The target is a DUF4333 domain-containing protein from Streptomyces, and the sequence used may be a single domain of it. Its binding site runs from a largely hydrophobic helix, across exposed loops, to a set of strands bearing aromatic and charged side chains.

Target sequence: MGDETVPQRKPAKTRPWTWVWATALMTVVCGGPMALLAWGAAAWDGIGEPKPADCAEVMTFARGTLPADARDARCTAAHWQETQVVAEFRTDRAGVGAWLAATCPAGEPAYSCEVNVCVRASYDEVLFVDVTIAYEDGETALVRVEAFDL

The starting design is a 66-residue, two-helix minibinder: SLLEENIKELQENLSIFESLKESLERLLAAASSGSEAAIIAAILRVTENFIDMLNKRIARKESYLQ

Predicted structure:
């Protein structure tokens, strides 16, 4: 009479534990990789996406200031690898030229320009600024300032 | 220059993500269920948006090299 019938009959007690291990393994094999991929995609989504930012900080980054009559200002910053900022606002058309000359004295006009004024400047090869001005009906100018560093 | 080096780094990143996009497209084509395909497609869409952002950043920076 071998000892085959008695002490090795532990399967009933170990089956709940085996089922736990099997469930854990299936979770890792079937669900774990998909969960990691979904989590990774969520971490990528929105990376480098512009977020609302303080316009005073944005304009200081671009080495300028908002004109005193600026209105409807919307400013954003994106922080991925390097910082990229945008400020967009409306100002009086009559004063915008003087503002541009004061804000961007190192600016060079771009002749390939789809709006009324396009100016770009670079500072020490590490800060790059674009200013565009589109004249709206009447006395309003729509100004867009974009800047990035390296 | 610093700008040229930065552009080169961005182009290297772009190449990596374009390779990832190709792998995701193959995984999507091989997907065996609708829920598997939906997850892969969501990841692919995020990857495509990131590639689009990289292309835009590269193009703007290249415009400063005359």

Nothing here has been measured; all structures and effects on binding are computed predictions.

At the outset, the binder's second helix supplies most of the interface. It passes M34, L37, A41 and W44 on the target helix, crosses the target loop holding W80 and E82, and ends against target strand residues R120, F128 and F148. Each variant is made from the current lead, meaning the best design so far, and compared with it.

Predicted binding by the N6->Y variant resembles that of the starting design. The asparagine, in the binder's first helix, rests against target L150. Tyrosine keeps that contact and reaches target E82, packing against it and forming a hydrogen bond. Binder R57 meanwhile loses its hydrogen bond to the backbone of target W80, so gains and losses may cancel. The mutation is not kept.

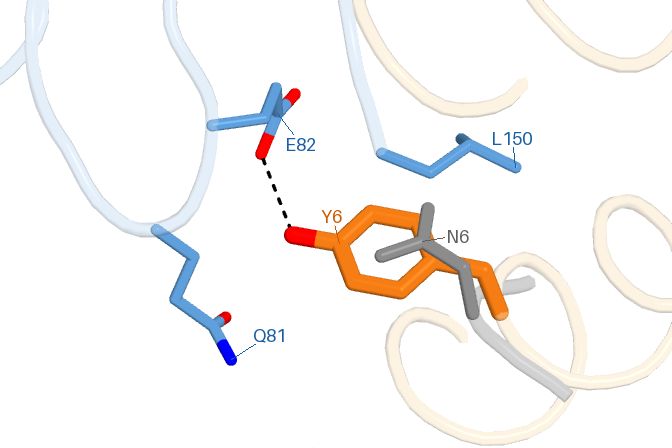
N6->Y beside target Q81, E82 and L150, with the old side chain in gray, the new one in orange and target residues in blue. The close-ups each come from a single predicted structure, whose polar contacts are dashed; only those that persist from model to model count as bonds in the text.

L2->M is predicted to be affinity-neutral and is set aside. Near the binder's N-terminus, leucine only grazes target E125, V126 and L150. The longer, more flexible methionine settles against target V126, but this peripheral contact appears to add little.

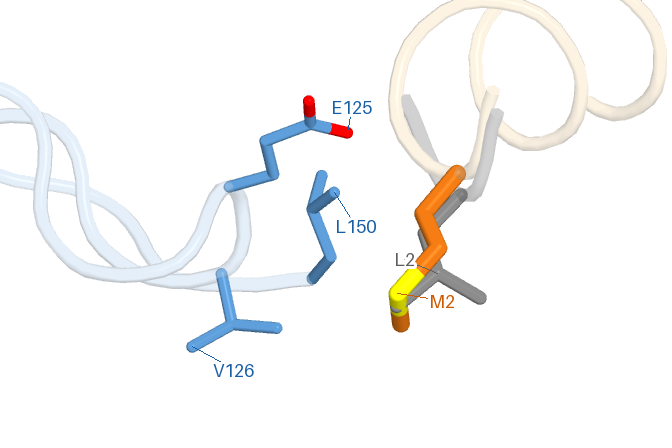
L2->M with target E125, V126 and L150.

Modelled engagement of the target wanes with R45->F, so arginine stays. This second-helix residue has no consistent partner on the target, and the phenylalanine variant cannot be placed with confidence, which leaves the decline unexplained by contacts.

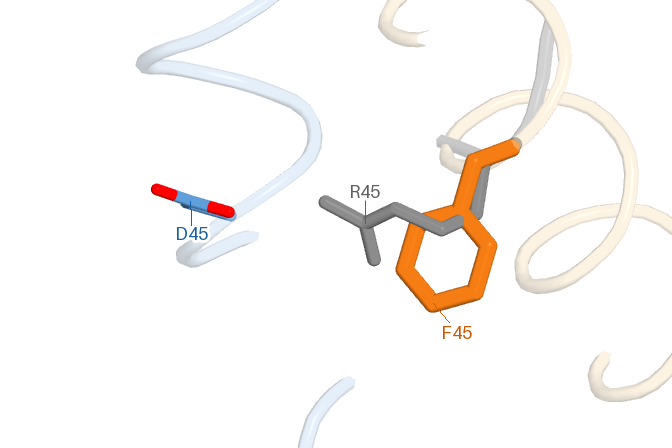
R45->F shown with target D45.

Following R45->L, the complex shows essentially unchanged predicted binding, and the current lead stands. Like arginine, leucine makes no lasting contact with the target, although binder F50 loses touch with target I47. The positive charge at position 45 therefore seems dispensable, and the phenylalanine result may reflect something particular to the bulky ring.

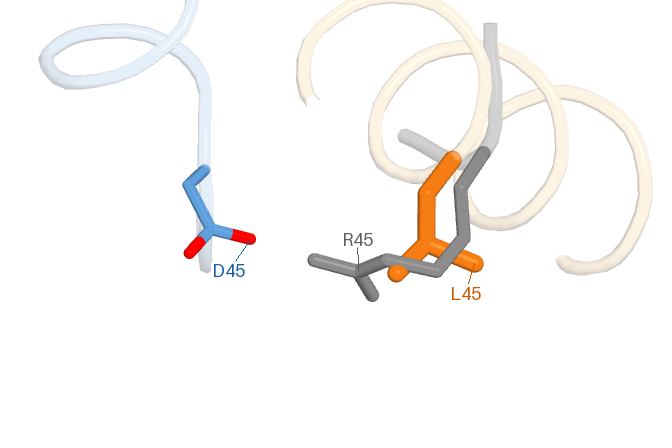
R45->L shown with target D45.

Binding by the K61->Y variant is expected to roughly match that of the current lead. Late in the second helix, lysine forms a salt bridge with target E82 and lies against target F148. Tyrosine gives up the bridge and packs against target F148 and L150, while binder L2 also meets L150. Trading charge pairing for hydrophobic contact looks about even, and lysine is retained.

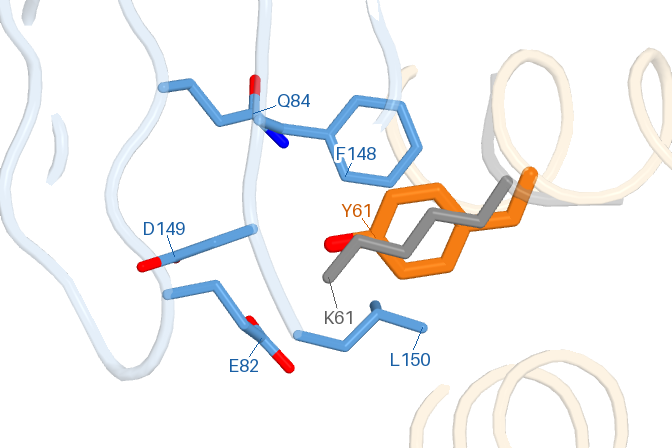
K61->Y among target E82, Q84, F148, D149 and L150.

The prediction for L3->V is affinity-reducing, and the mutation is dropped. Leucine extends from the first helix to the ring of target F128. Valine is shorter and less favorable in a helix, so it may fall short of that ring, but the variant yields no reliable bound structure to confirm this.

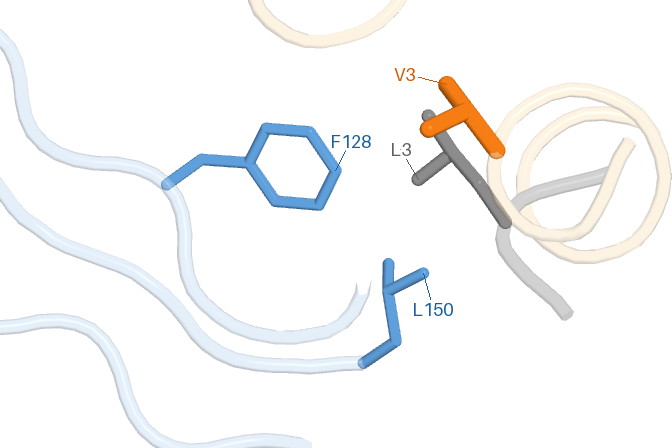
L3->V near target F128 and L150.

Computed engagement by the L3->I variant persists at about the same level, leaving leucine in place. Isoleucine preserves the contact with target F128. Farther away, binder I39 picks up target A38, while binder F17 and V46 lose target W44. Since isoleucine shares valine's beta-branching, reach seems a likelier requirement at position 3 than a particular branching pattern.

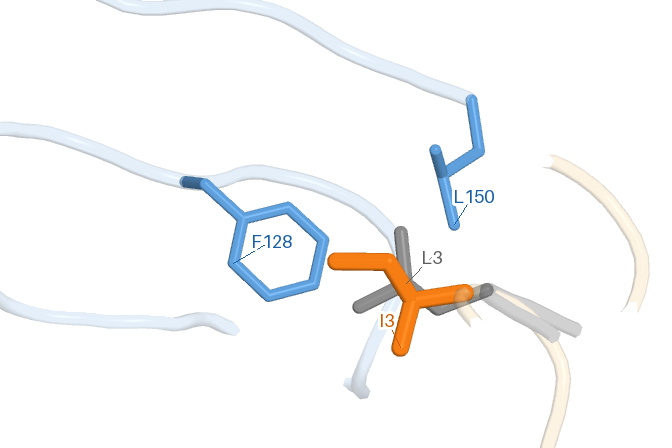
L3->I near target F128 and L150.

After F50->M, the modelled complex binds about as well as before, and the mutation is not adopted. Phenylalanine sits midway along the second helix against target I47 and W80, and methionine touches the same residues. This patch apparently accepts a sizeable hydrophobic side chain with or without a ring.

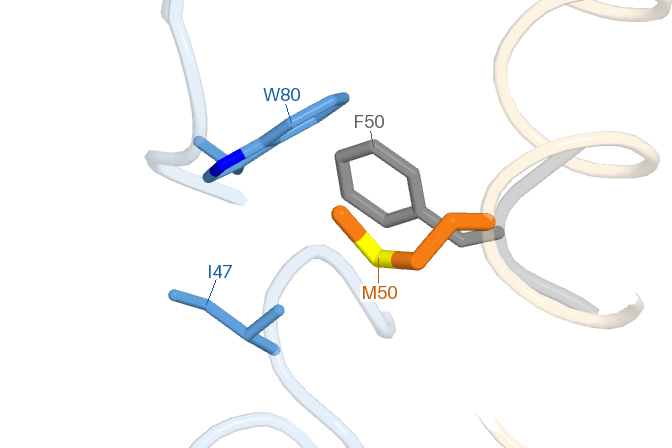
F50->M with target I47 and W80.

The I39->V variant is on a par with the current lead in predicted binding. Early in the second helix, isoleucine leans on target M34. Valine holds that contact and adds target A38, suggesting that a slightly smaller branched group covers this part of the target helix equally well. The starting design remains the current lead.

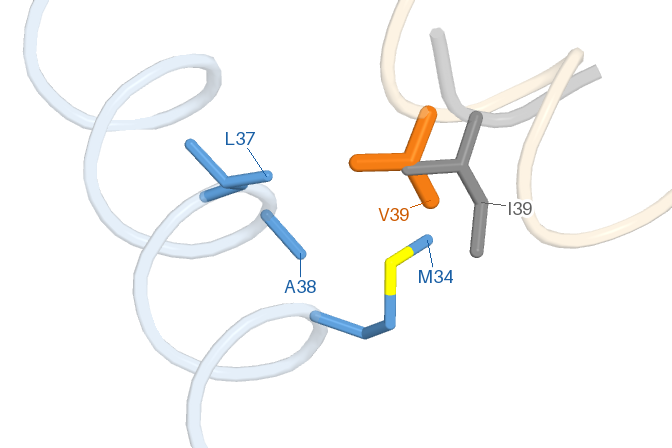
I39->V beside target M34, L37 and A38.

I43->A is predicted to be affinity-enhancing, and this variant becomes the current lead. Isoleucine, a turn beyond position 39, contacts target L37 and A41, whereas alanine keeps only L37. New contacts appear elsewhere: binder L24 meets target L37, binder E36 meets target M34, and binder N6 hydrogen-bonds to target E82. A plausible reading is that the small, helix-favoring alanine lets the binder seat more closely where isoleucine holds it off.

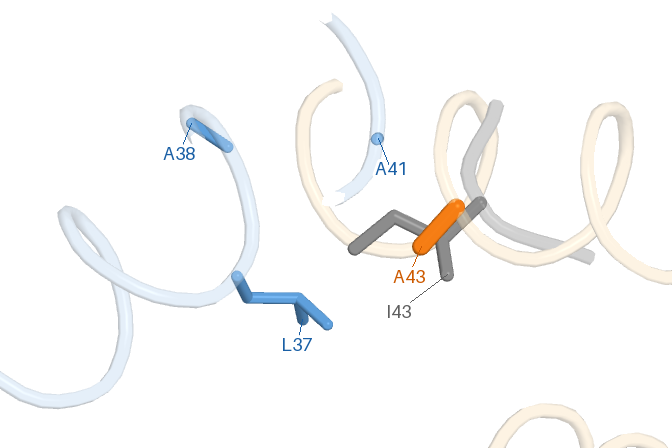
I43->A facing target L37, A38 and A41.

Engagement of the target is expected to hold steady with L2->H, which is not carried forward. Leucine skims target E125, V126 and L150, and the more polar histidine merely brushes E125 and L150. Together with the methionine variant, this suggests that position 2 lies too near the rim for its chemistry to matter much.

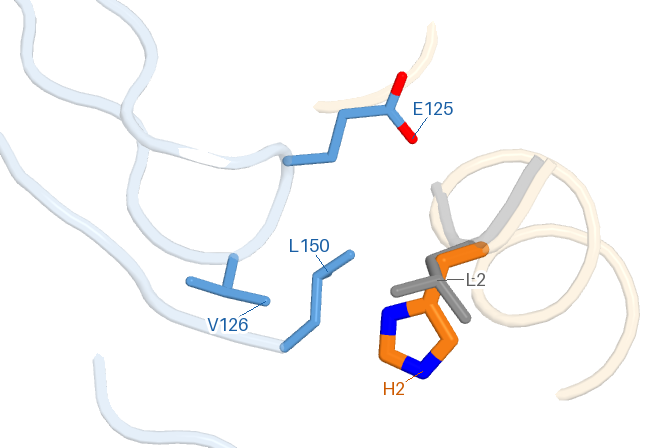
L2->H with target E125, V126 and L150.

Following R57->Q, computed binding is little changed, and the current lead keeps its arginine. That second-helix residue hydrogen-bonds to the backbone of target W80 and forms a salt bridge with target E82. Glutamine makes only glancing contact with target W80, Q81, E82 and Q84, and the bond from binder N6 to target E82 also disappears. Arginine's polar contacts may bring little net benefit once the cost of stripping water from them is paid.

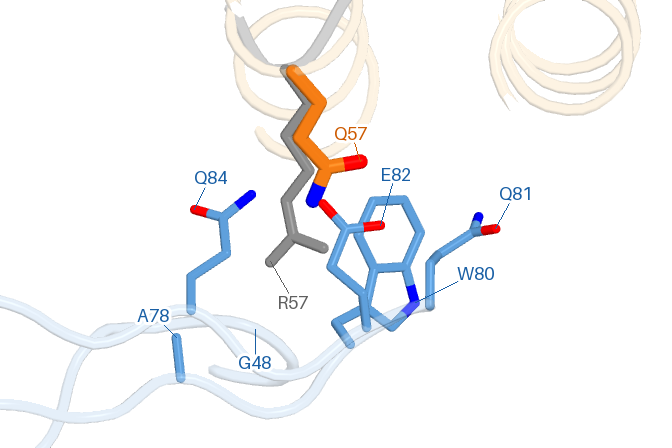
R57->Q among target G48, A78, W80, Q81, E82 and Q84.

Predicted binding by the Y64->W variant far surpasses that of the current lead, and the mutation is carried forward with I43->A. At the end of the second helix, tyrosine lies on target R120, F128 and F148. Tryptophan retains these, extends over target A121, V129 and D130, and hydrogen-bonds to D130. The larger indole probably covers this strand surface more completely. Elsewhere, binder L10 gains contact with target W80, and binder R57 shifts a backbone hydrogen bond from target W80 to A78.

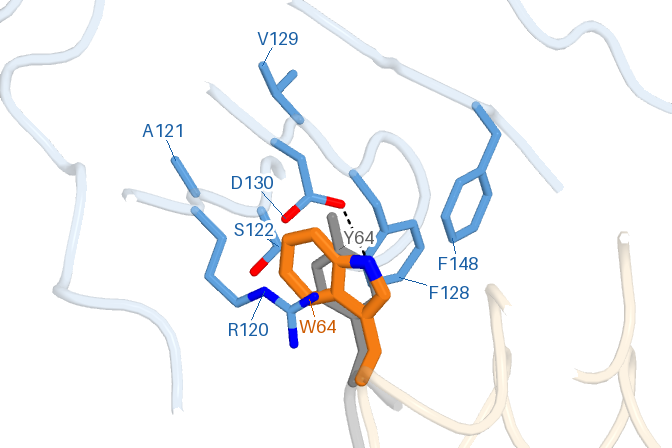
Y64->W against target R120, A121, S122, F128, V129, D130 and F148.

R57->M is computed to enhance affinity and joins the current lead. By now arginine bonds to the backbones of target A78 and E82, pairs with the E82 charge and touches target Q84. Methionine instead lies along target W80, Q81 and E82. Since glutamine gives no gain, albeit in an earlier background, the benefit probably comes from nonpolar packing more than from removing the charge.

Other contacts rearrange as well. Binder R60 exchanges a salt bridge with target D130 for one with target E82, binder F17 replaces L10 against target W80, and binder N6 loses its hydrogen bond to target E82.

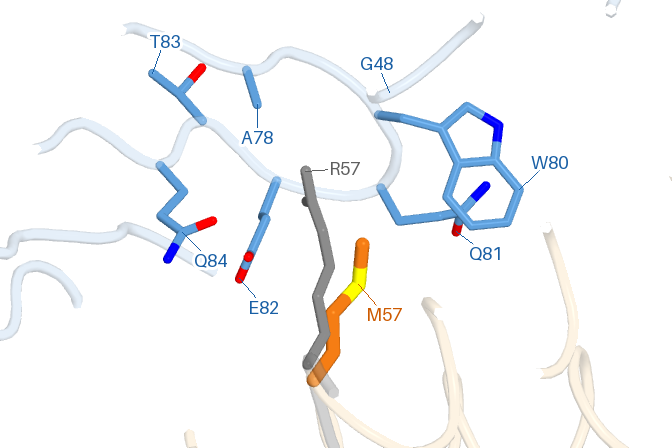
R57->M among target G48, A78, W80, Q81, E82, T83 and Q84.

Modelled engagement falls sharply with W64->V, so tryptophan stays. The indole spans target R120, A121, F128, V129 and F148, of which valine reaches only F128. The order of tryptophan over tyrosine, with valine also far behind tryptophan, fits a surface that rewards broad, flat coverage.

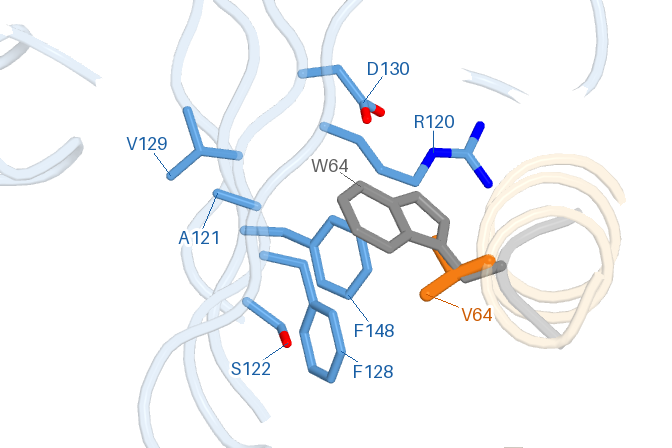
W64->V against target R120, A121, S122, F128, V129, D130 and F148.

With A42->S, the complex shows much the same predicted binding, and alanine is retained. Either side chain at this second-helix position lies just at the edge of contact with target A41, and the added hydroxyl finds no evident partner.

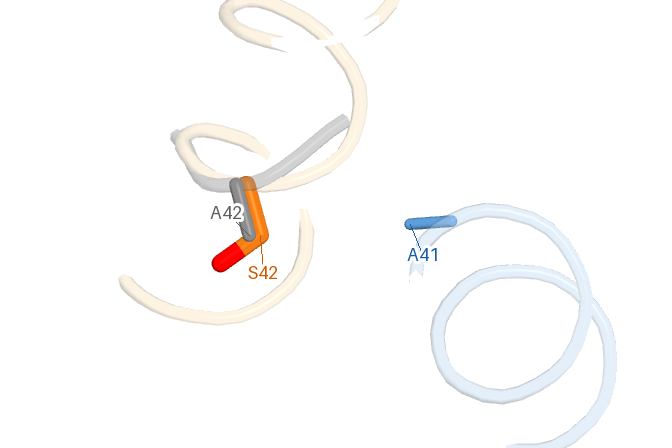
A42->S next to target A41.

Binding by the S63->Y variant is predicted to trail that of the current lead, which keeps serine. Near the binder's C-terminus, serine hydrogen-bonds to target R120 through both its backbone and its side chain. Tyrosine loses these bonds and reaches the backbone of target S112 instead. Binder R60 gains a hydrogen bond to target Q84, and binder W64 adds contact with target S122 and a bond to target D130, yet these apparently fail to make up for releasing R120.

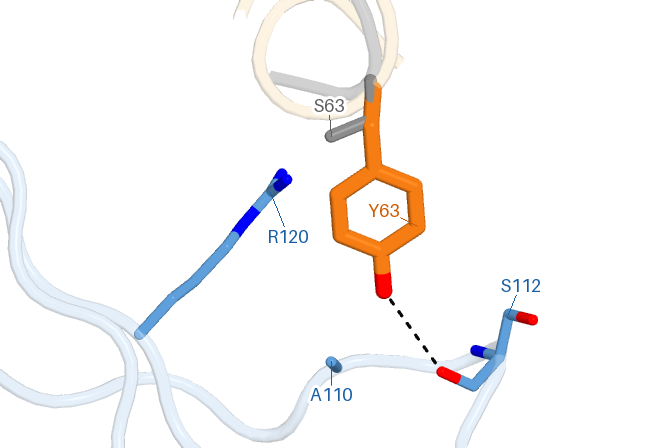
S63->Y with target A110, S112 and R120.

The prediction for L54->P is strongly affinity-reducing, and the mutation is rejected. Both leucine and proline touch target W80. Binder M57 loses target Q81 and binder R60 loses its salt bridge to target E82, while binder N6 regains a hydrogen bond there. Proline lacks the amide hydrogen a helix relies on, so distortion of the main binding helix is a likelier cause than the local contact.

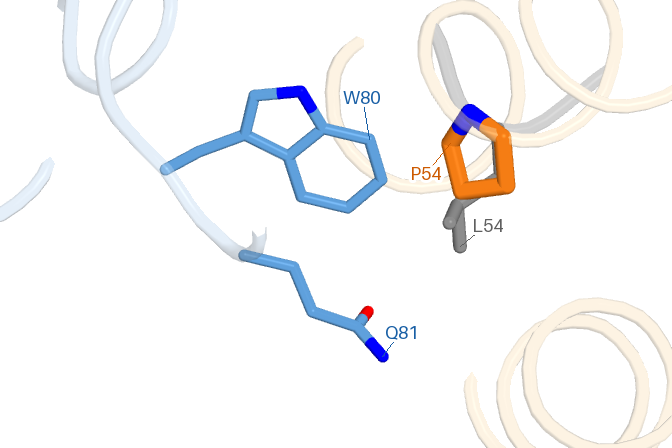
L54->P beside target W80 and Q81.

The best design overall is I43->A/R57->M/Y64->W, with a confidently modelled interface and predicted binding far better than that of the start.

Final sequence: SLLEENIKELQENLSIFESLKESLERLLAAASSGSEAAIIAAALRVTENFIDMLNKMIARKESWLQ

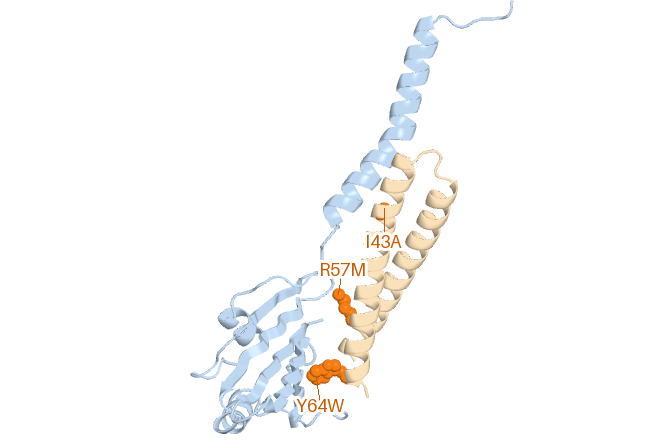
The whole final complex, with the target in pale blue, the binder in pale orange and the side chains that differ from the start as orange spheres.

The predictions favor a binder that lays an unbroken helix across the whole site. On the target strands, they favor tryptophan at binder position 64 to cover the surface around target F128 and F148, with serine at 63 holding target R120. At the target loop from W80 to E82, they favor methionine at binder position 57, alongside hydrophobic residues at 50, 53 and 54. Binder R60 and K61 offer charge partners to target E82, though tyrosine serves about as well at 61. Against the target helix, they favor a small residue at binder position 43 and accept isoleucine or valine at 39. Binder position 3 does best with leucine or isoleucine reaching target F128.

Binder positions 2, 42 and 45 offer no predicted gain among the substitutions tried. The changes to avoid are proline within the binding helix, a small side chain at 64, tyrosine at 63, valine at 3, phenylalanine at 45 and a return to isoleucine's bulk at 43.